# Mutating a helical minibinder against a Leptospira divalent ion tolerance protein

The starting design was a 75-residue minibinder modelled with its second and third helices against a Leptospira divalent ion tolerance protein. Helix 2 ran from the target's Lys25 and Glu22 to a loop spanning His80 to Asp83, while helix 3 lay over the target's Ile26, Thr29 and Glu30.

Target: MEFEIEYVTVYTTFPSKAEAKETAKILVTEKLAACANLIDQMESIYVWNEQLEETTEVVCLLKTTMEKSEPLIQRIRDLHSYDIPCIVGWPILKGNPSYLDWIRKSL

Starting design: NPYETPEQREAREANAKTPEGRRRAKIRKELLRAAERILKMRMRKAKAKGASEAEKERIRAQHRRTNKIIYKRFP

Backbone model:
Amino acid sequence: MEFEIEYVTVYTTFPSKAEAKETAKILVTEKLAACANLIDQMESIYVWNEQLEETTEVVCLLKTTMEKSEPLIQRIRDLHSYDIPCIVGWPILKGNPSYLDWIRKSL
Amino acid sequence: NPYETPEQREAREANAKTPEGRRRAKIRKELLRAAERILKMRMRKAKAKGASEAEKERIRAQHRRTNKIIYKRFP
Repeated sequence: MEFEIEYVTVYTTFPSKAEAKETAKILVTEKLAACANLIDQMESIYVWNEQLEETTEVVCLLKTTMEKSEPLIQRIRDLHSYDIPCIVGWPILKGNPSYLDWIRKSL
Repeated sequence: NPYETPEQREAREANAKTPEGRRRAKIRKELLRAAERILKMRMRKAKAKGASEAEKERIRAQHRRTNKIIYKRFP
């Protein structure tokens, strides 16, 4: 049994709250996402140049439709300050129907 | 507002003195500033990568489209 995926959360991260807010406002204004949730003080841990790095970033969760997810991802790439930004989509399998309807109506 | 019709201007000017009109204008200004900062960043990156004049013009065209949307939604 396969689910039909109508809605997507796009996850991306930014180096600062200022950049996250500016970018999210543009994306919502352009109707590529219905809303953006920003979570400050996210710690990233990774290896870079054989060193263990710890940094602080801002999480941005953008709610949109499957149809708009690819244009949204491309627009984030265009607006993002990083050359290789973290941008991934997560399907929304189920949710509150009135909230999901609101997402579609906002776009 | 460089994109409005005369009819839209008349409506905007009638509402400009209301609390709602002032809130819209504040949001519009904040969005235009954000768009301008993003344009500057994108142009710096494009120049650093040796982007063609066509690529630079594509960035400018997207910026103009964003500004149009901002004025349409927050007149």

Every structure and binding effect here was computed, not measured. Each step mutated the binder and was compared with the parent sequence, the best design up to then.

Step 1. Leucine 31 went to methionine, arginine 37 to aspartate, methionine 41 to isoleucine and isoleucine 69 to threonine. The originals touched the target's Lys25, Glu22, Ser81 and Thr29/Glu30, respectively. The variant ranked far lower, with no reliable pose. Asp37 may have turned a salt bridge with Glu22 into repulsion.

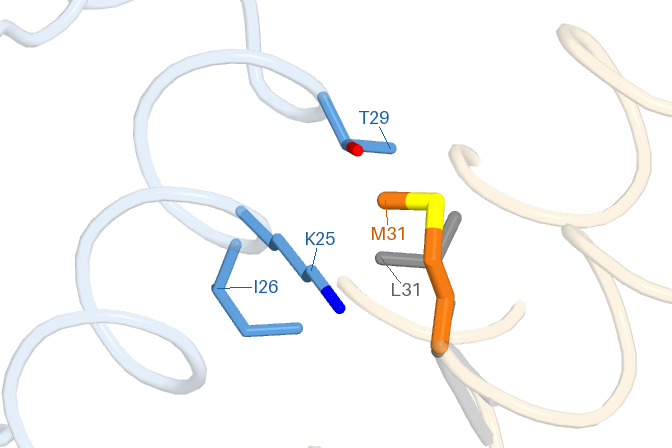
Leucine 31 to methionine, overlaid on the parent's pose, with the old side chain gray, the new one orange, and target Lys25, Ile26 and Thr29 blue. The close-ups each come from a single predicted structure, whose polar contacts are dashed; the text counts only contacts that most of the models share.

Step 2. Arginine 42, salt-bridged to the target's Asp78, became histidine, and isoleucine 70, which grazed target Ile26 and Thr29, became threonine. Predicted binding was badly impaired and the placement uncertain. Shorter and mostly neutral, histidine would probably struggle to hold Asp78.

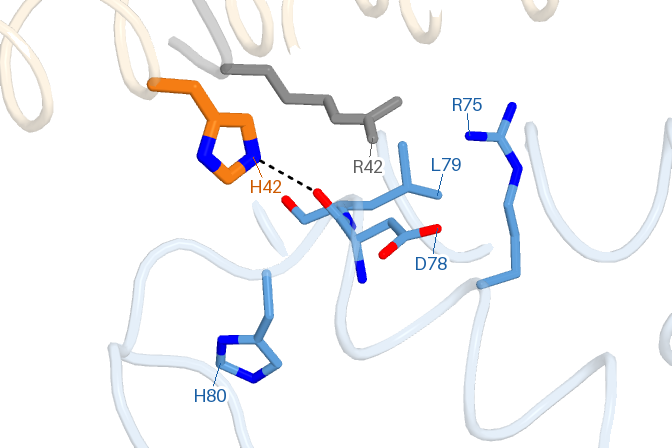
Arginine 42 to histidine, with target Arg75, Asp78 and Leu79.

Step 3. Leucine 31 to asparagine and methionine 41 to valine altered the residues resting on the target's Lys25 and Ser81. The pair was expected to reduce affinity sharply. No dependable complex emerged, perhaps because both replacements offered less nonpolar surface.

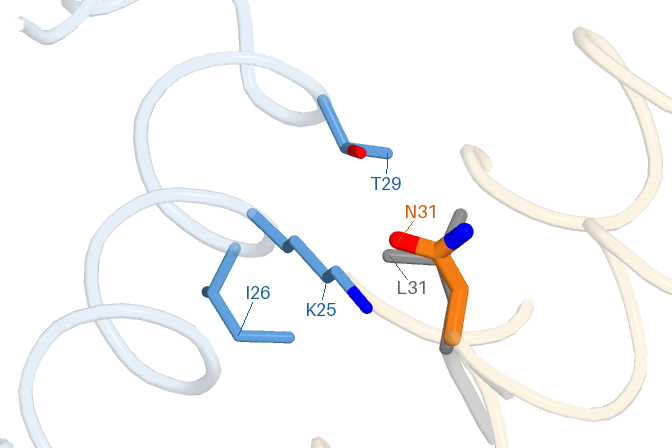
Leucine 31 to asparagine, with target Lys25, Ile26 and Thr29.

Step 4. Leucine 31 to asparagine was combined with lysine 45 to isoleucine. Lys45 had hydrogen-bonded to the target backbone at His80, Ser81 and Tyr82 and paired with Asp83. This ranked much lower, without a convincing fit. Isoleucine's side chain can make none of those polar bonds, a plausible cost.

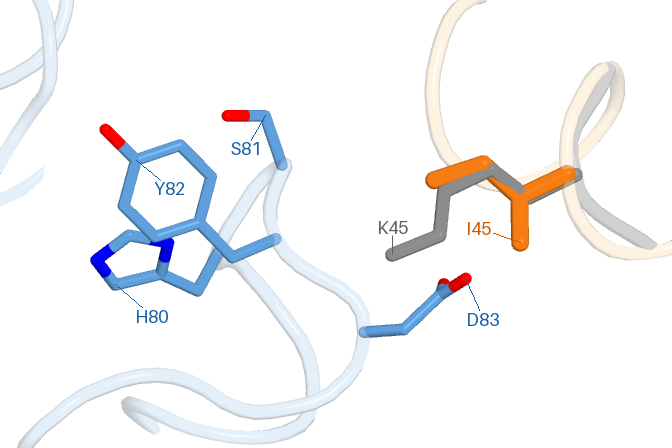
Lysine 45 to isoleucine on the parent's pose, beside target His80 to Asp83.

Step 5. Alanine 34, against the target's Glu22, became glycine, and arginine 73, hydrogen-bonded to the backbone of target Val28 and Thr29, became lysine. Together they were predicted to impair binding severely, leaving the pose unresolved. Glycine may have loosened the helix, and lysine lacks arginine's spread of hydrogen-bond donors.

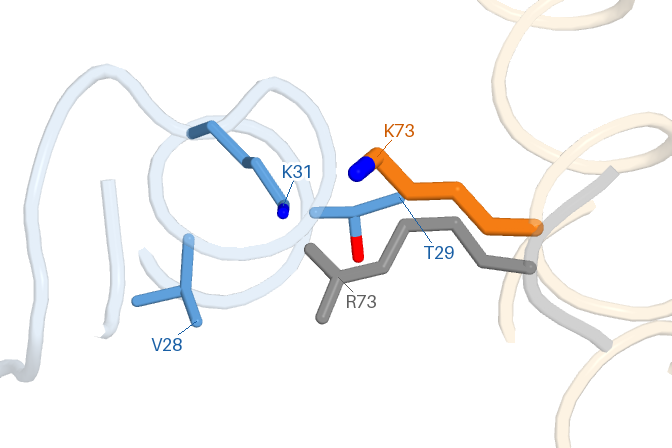
Arginine 73 to lysine, with target Val28, Thr29 and Lys31.

Step 6. The mutations were lysine 45 to proline, glutamine 62 to arginine, isoleucine 69 to glutamate and arginine 73 to asparagine. Gln62 had brushed the target's Arg75 and Asp78, and the others held its loop and Thr29 region. The ranking plunged, and no pose was trustworthy. Proline could disrupt helix 2, and Glu69 would face the target's like-charged Glu30.

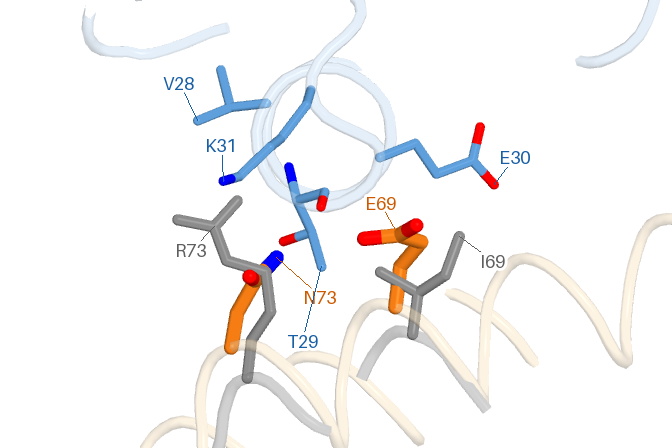
Arginine 73 to asparagine and isoleucine 69 to glutamate on the parent's pose, near target Val28 to Lys31.

Step 7. Arginine 37 changed to glutamine, lysine 45 to leucine, arginine 73 to tryptophan and phenylalanine 74 to isoleucine. The first three had made polar contacts, while Phe74 skimmed the target's Thr29. Expected affinity fell steeply, with no settled pose. Losing three positive charges from a largely acidic site was a likely factor.

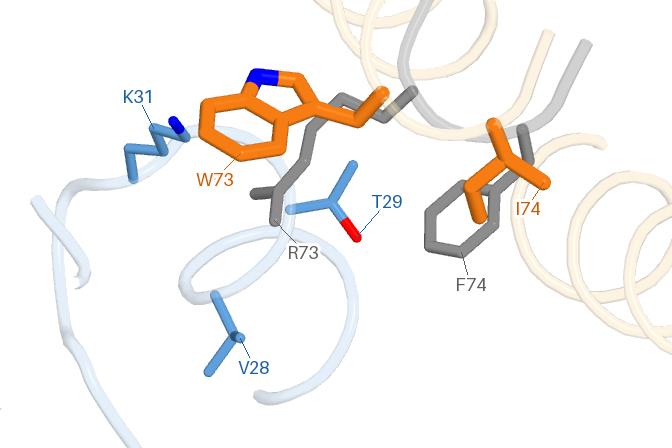
Arginine 73 to tryptophan and phenylalanine 74 to isoleucine on the parent's pose, near target Val28, Thr29 and Lys31.

Step 8. Isoleucine 38, on the target's Leu79, and isoleucine 69, on its Thr29 and Glu30, both became leucine. The result ranked far lower and could not be placed reliably. Since leucine is just as large and nonpolar, shape may have mattered at one or both positions.

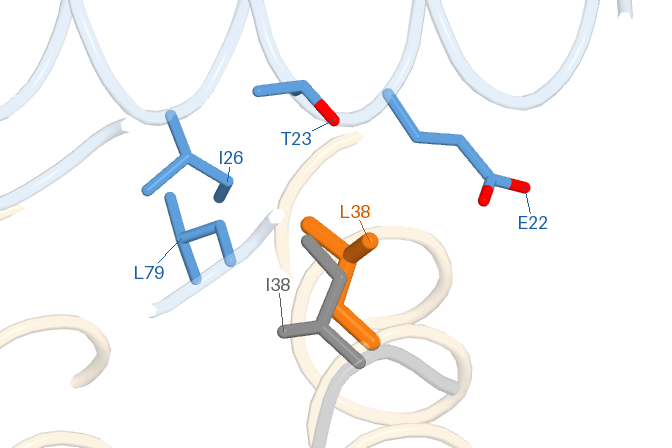
Isoleucine 38 to leucine, with target Glu22, Ile26 and Leu79.

Step 9. Methionine 41, against the target's Ser81, became arginine, and lysine 47, with no lasting target contact, became glutamate. This was predicted to improve binding, and the variant became the parent sequence. Arg41 formed salt bridges with target Glu19 and Glu22 and a hydrogen bond to the Leu79 backbone. Binder Ile38 shifted from Leu79 to Ile26, and Arg42 picked up Leu79. A long cation between two acids seems the likeliest explanation, though it was not tested alone.

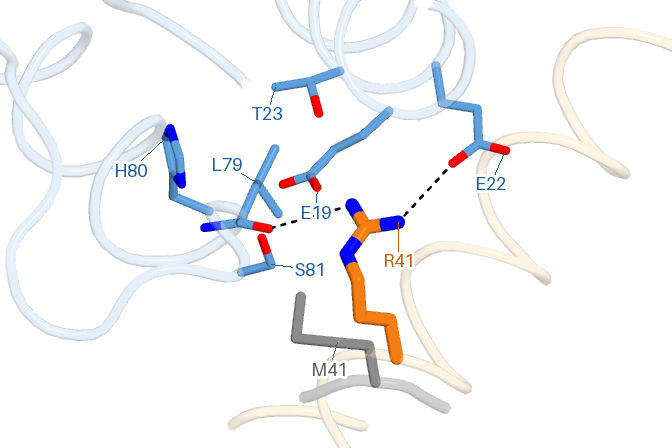
Methionine 41 to arginine, with target Glu19, Glu22, Leu79 and Ser81.

Step 10. Isoleucine 38 went to glutamine, lysine 45 to leucine, threonine 66 to tyrosine and isoleucine 69 to leucine. Like Ile38, Thr66 had lain against the target's Ile26, and it also hydrogen-bonded to target Glu30 and Arg75. Predicted binding suffered heavily, with no credible pose. Tyrosine may have been too bulky for threonine's niche.

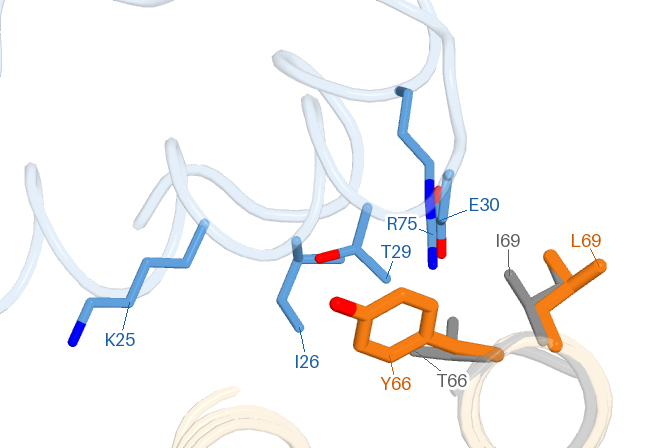
Threonine 66 to tyrosine and isoleucine 69 to leucine on the parent's pose, near target Ile26, Thr29, Glu30 and Arg75.

Step 11. Isoleucine 38 to leucine and lysine 45 to methionine changed the residues contacting the target's Glu22, Ile26 and loop. A large drop in rank followed, and the pose was uncertain. Methionine has much of lysine's reach but no charged tip, which the loop probably needed.

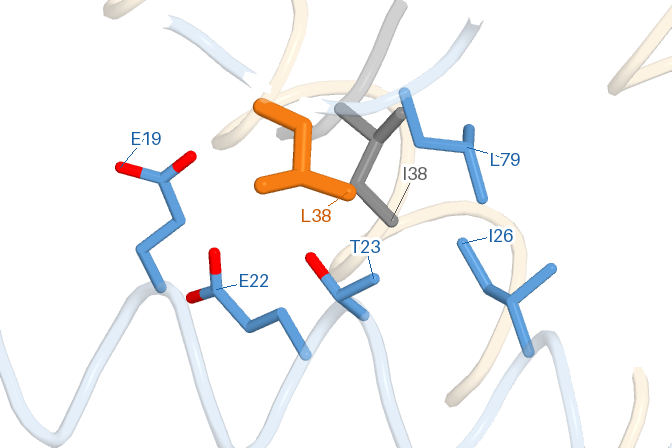
Isoleucine 38 to leucine, with target Glu22, Ile26 and Leu79.

Step 12. Threonine 66 became aspartate and isoleucine 69 became tyrosine, both at positions touching the target's Glu30. The mutations were expected to reduce affinity greatly and gave no firm pose. Charge repulsion from aspartate or crowding by tyrosine could be responsible.

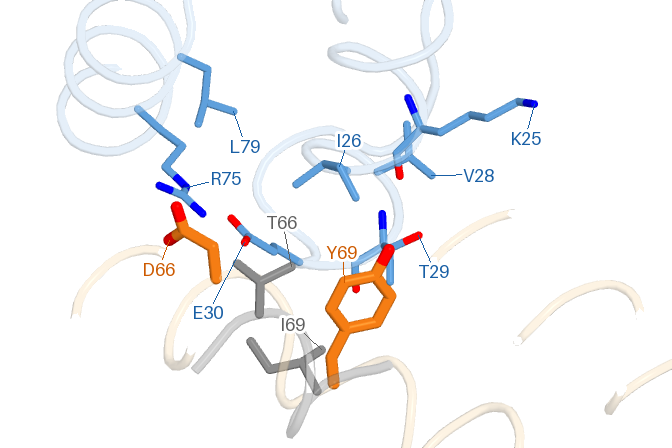
Threonine 66 to aspartate and isoleucine 69 to tyrosine on the parent's pose, near target Ile26, Thr29 and Glu30.

Step 13. Lysine 40 to glutamate and asparagine 67 to leucine replaced two residues with no consistent target contact. The variant ranked higher and took over as the parent sequence. Neither new residue engaged the target, so contacts do not explain the gain. Leucine, a better helix former, might have steadied the binder.

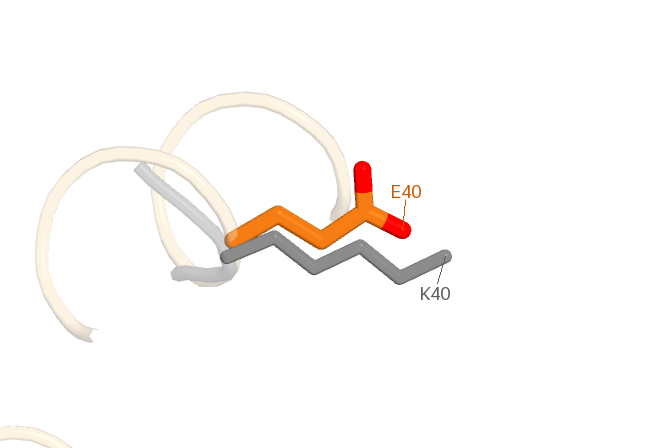
Lysine 40 to glutamate, with no target residue near enough to draw.

Step 14. The binder's glutamate 30, by now only grazing the target's Lys25, became aspartate, and arginine 64, off the interface, became glycine. Predicted binding was essentially unchanged, so the parent stayed. Asp30 did form a salt bridge with Lys25, but either it added little or a glycine within helix 3 offset it.

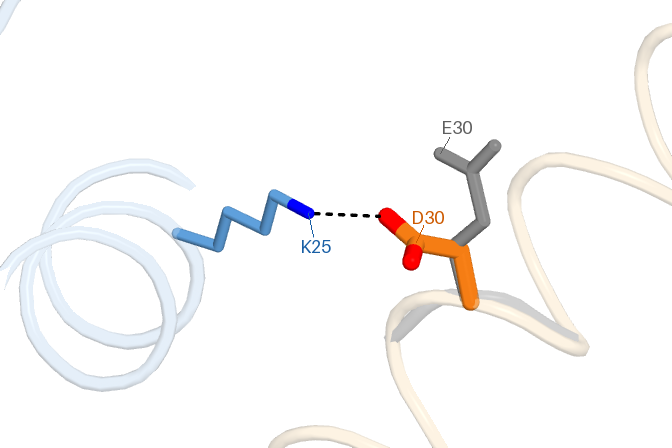
Glutamate 30 to aspartate, with target Lys25.

Step 15. Lysine 45, still bonded to the target's loop, became serine, and glutamine 62, now hydrogen-bonded to target Arg75, became tyrosine. The design ranked far below its parent and lacked a dependable pose. Serine was probably too short to reach the loop, and tyrosine may have forfeited the Arg75 bond.

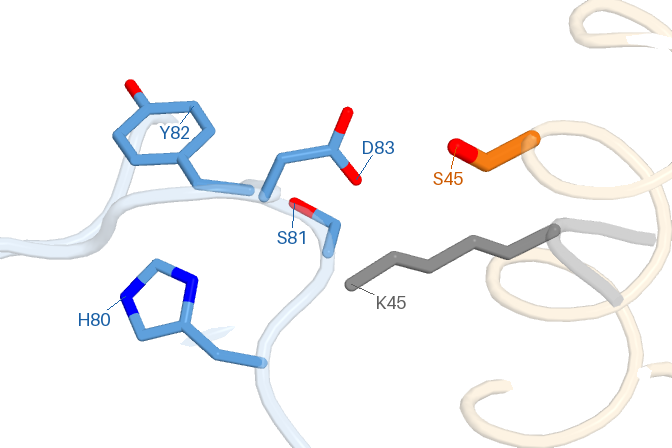
Lysine 45 to serine, beside target His80 to Asp83.

Step 16. Glutamate 30 to aspartate, beside the target's Lys25, was joined by alanine 48 to arginine, arginine 65 to glutamine and lysine 72 to glutamate, at three positions without steady contacts. The set was expected to enhance affinity and became the parent sequence. Asp30 again paired with Lys25, and Arg48 lightly touched target Ser81 and Asp83. Binder Leu31 lost a contact with Thr29, and Lys45 lost its salt bridge to Asp83, which paired with binder Lys49 in this design. No single mutation can be credited.

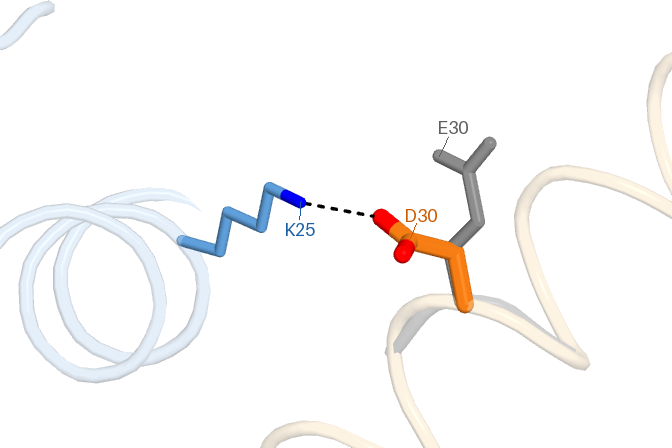
Glutamate 30 to aspartate, with target Lys25.

Step 17. Isoleucine 38 changed to tyrosine, arginine 41 to glutamate, lysine 49 to phenylalanine and phenylalanine 74 to tyrosine. Ile38 had contacted the target's Glu22 and Ile26, Arg41 its Glu19 and Glu22, Lys49 its Asp83, and Phe74, faintly, its Thr29. These were predicted to impair binding drastically, with no reliable placement. Glu41 was probably repelled by the two acids that arginine had bridged.

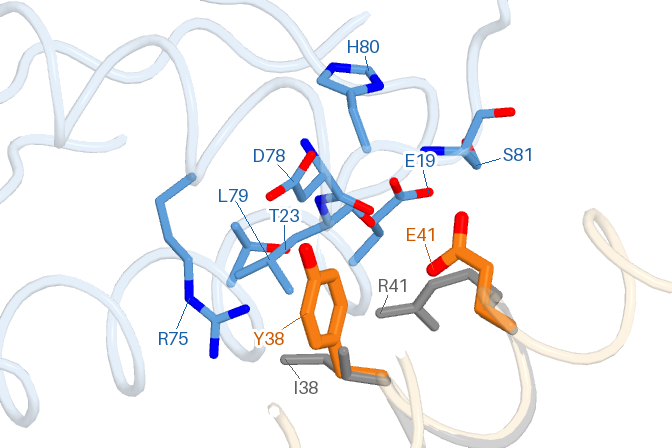
Arginine 41 to glutamate and isoleucine 38 to tyrosine on the parent's pose, near target Glu19, Thr23 and Leu79.

Step 18. Leucine 31, against the target's Lys25, became tyrosine, and arginine 48, at the edge of target Ser81 and Asp83, became leucine. The variant ranked much lower. Yet Tyr31 still lay against Lys25, Leu48 gave up only light contacts, and binder Lys45 regained its salt bridge to Asp83. The contacts do not account for so large a fall.

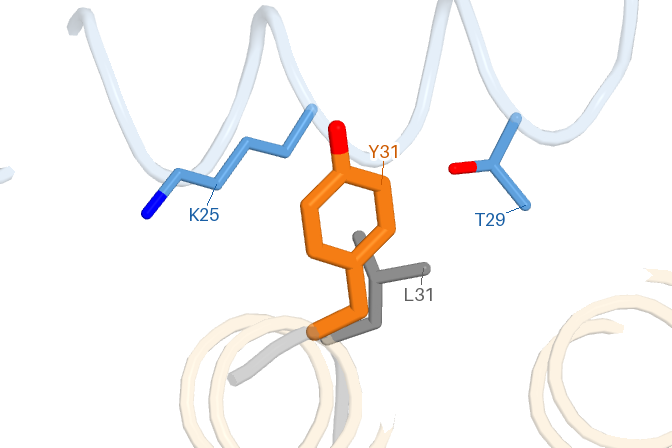
Leucine 31 to tyrosine, with target Lys25 and Thr29.

The best design came from step 16 and also carried the mutations of steps 9 and 13. It ranked far higher than the start, with a confidently predicted interface.

Final design: NPYETPEQREAREANAKTPEGRRRAKIRKDLLRAAERILERRMRKAERKGASEAEKERIRAQHRQTLKIIYERFP

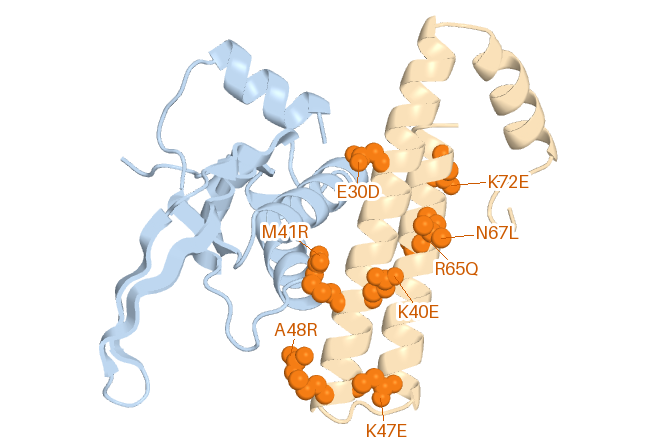
The final complex, with the target pale blue, the binder pale orange and the mutated side chains as orange spheres.

The predictions favored long, positive side chains along binder helix 2: Arg37 and Arg41 for the target's Glu19 and Glu22, Arg42 for Asp78, Lys45 for the loop backbone and Lys49 for Asp83. Binder Asp30 supplied an acid for the target's Lys25.

They also favored compact packing from binder Leu31, Ala34, Ile38 and Ile69, with small, polar Thr66 between the target's Ile26, Glu30 and Arg75. Binder Gln62 and Arg73 added hydrogen bonds to Arg75 and the Val28/Thr29 backbone.

Mutations always came in groups, so individual blame is uncertain. Still, the predictions argued against acids at binder positions 37, 41, 66 or 69, tyrosine at 31, 38, 66 or 69, even leucine in place of either interface isoleucine, and replacing Lys45 or Arg73.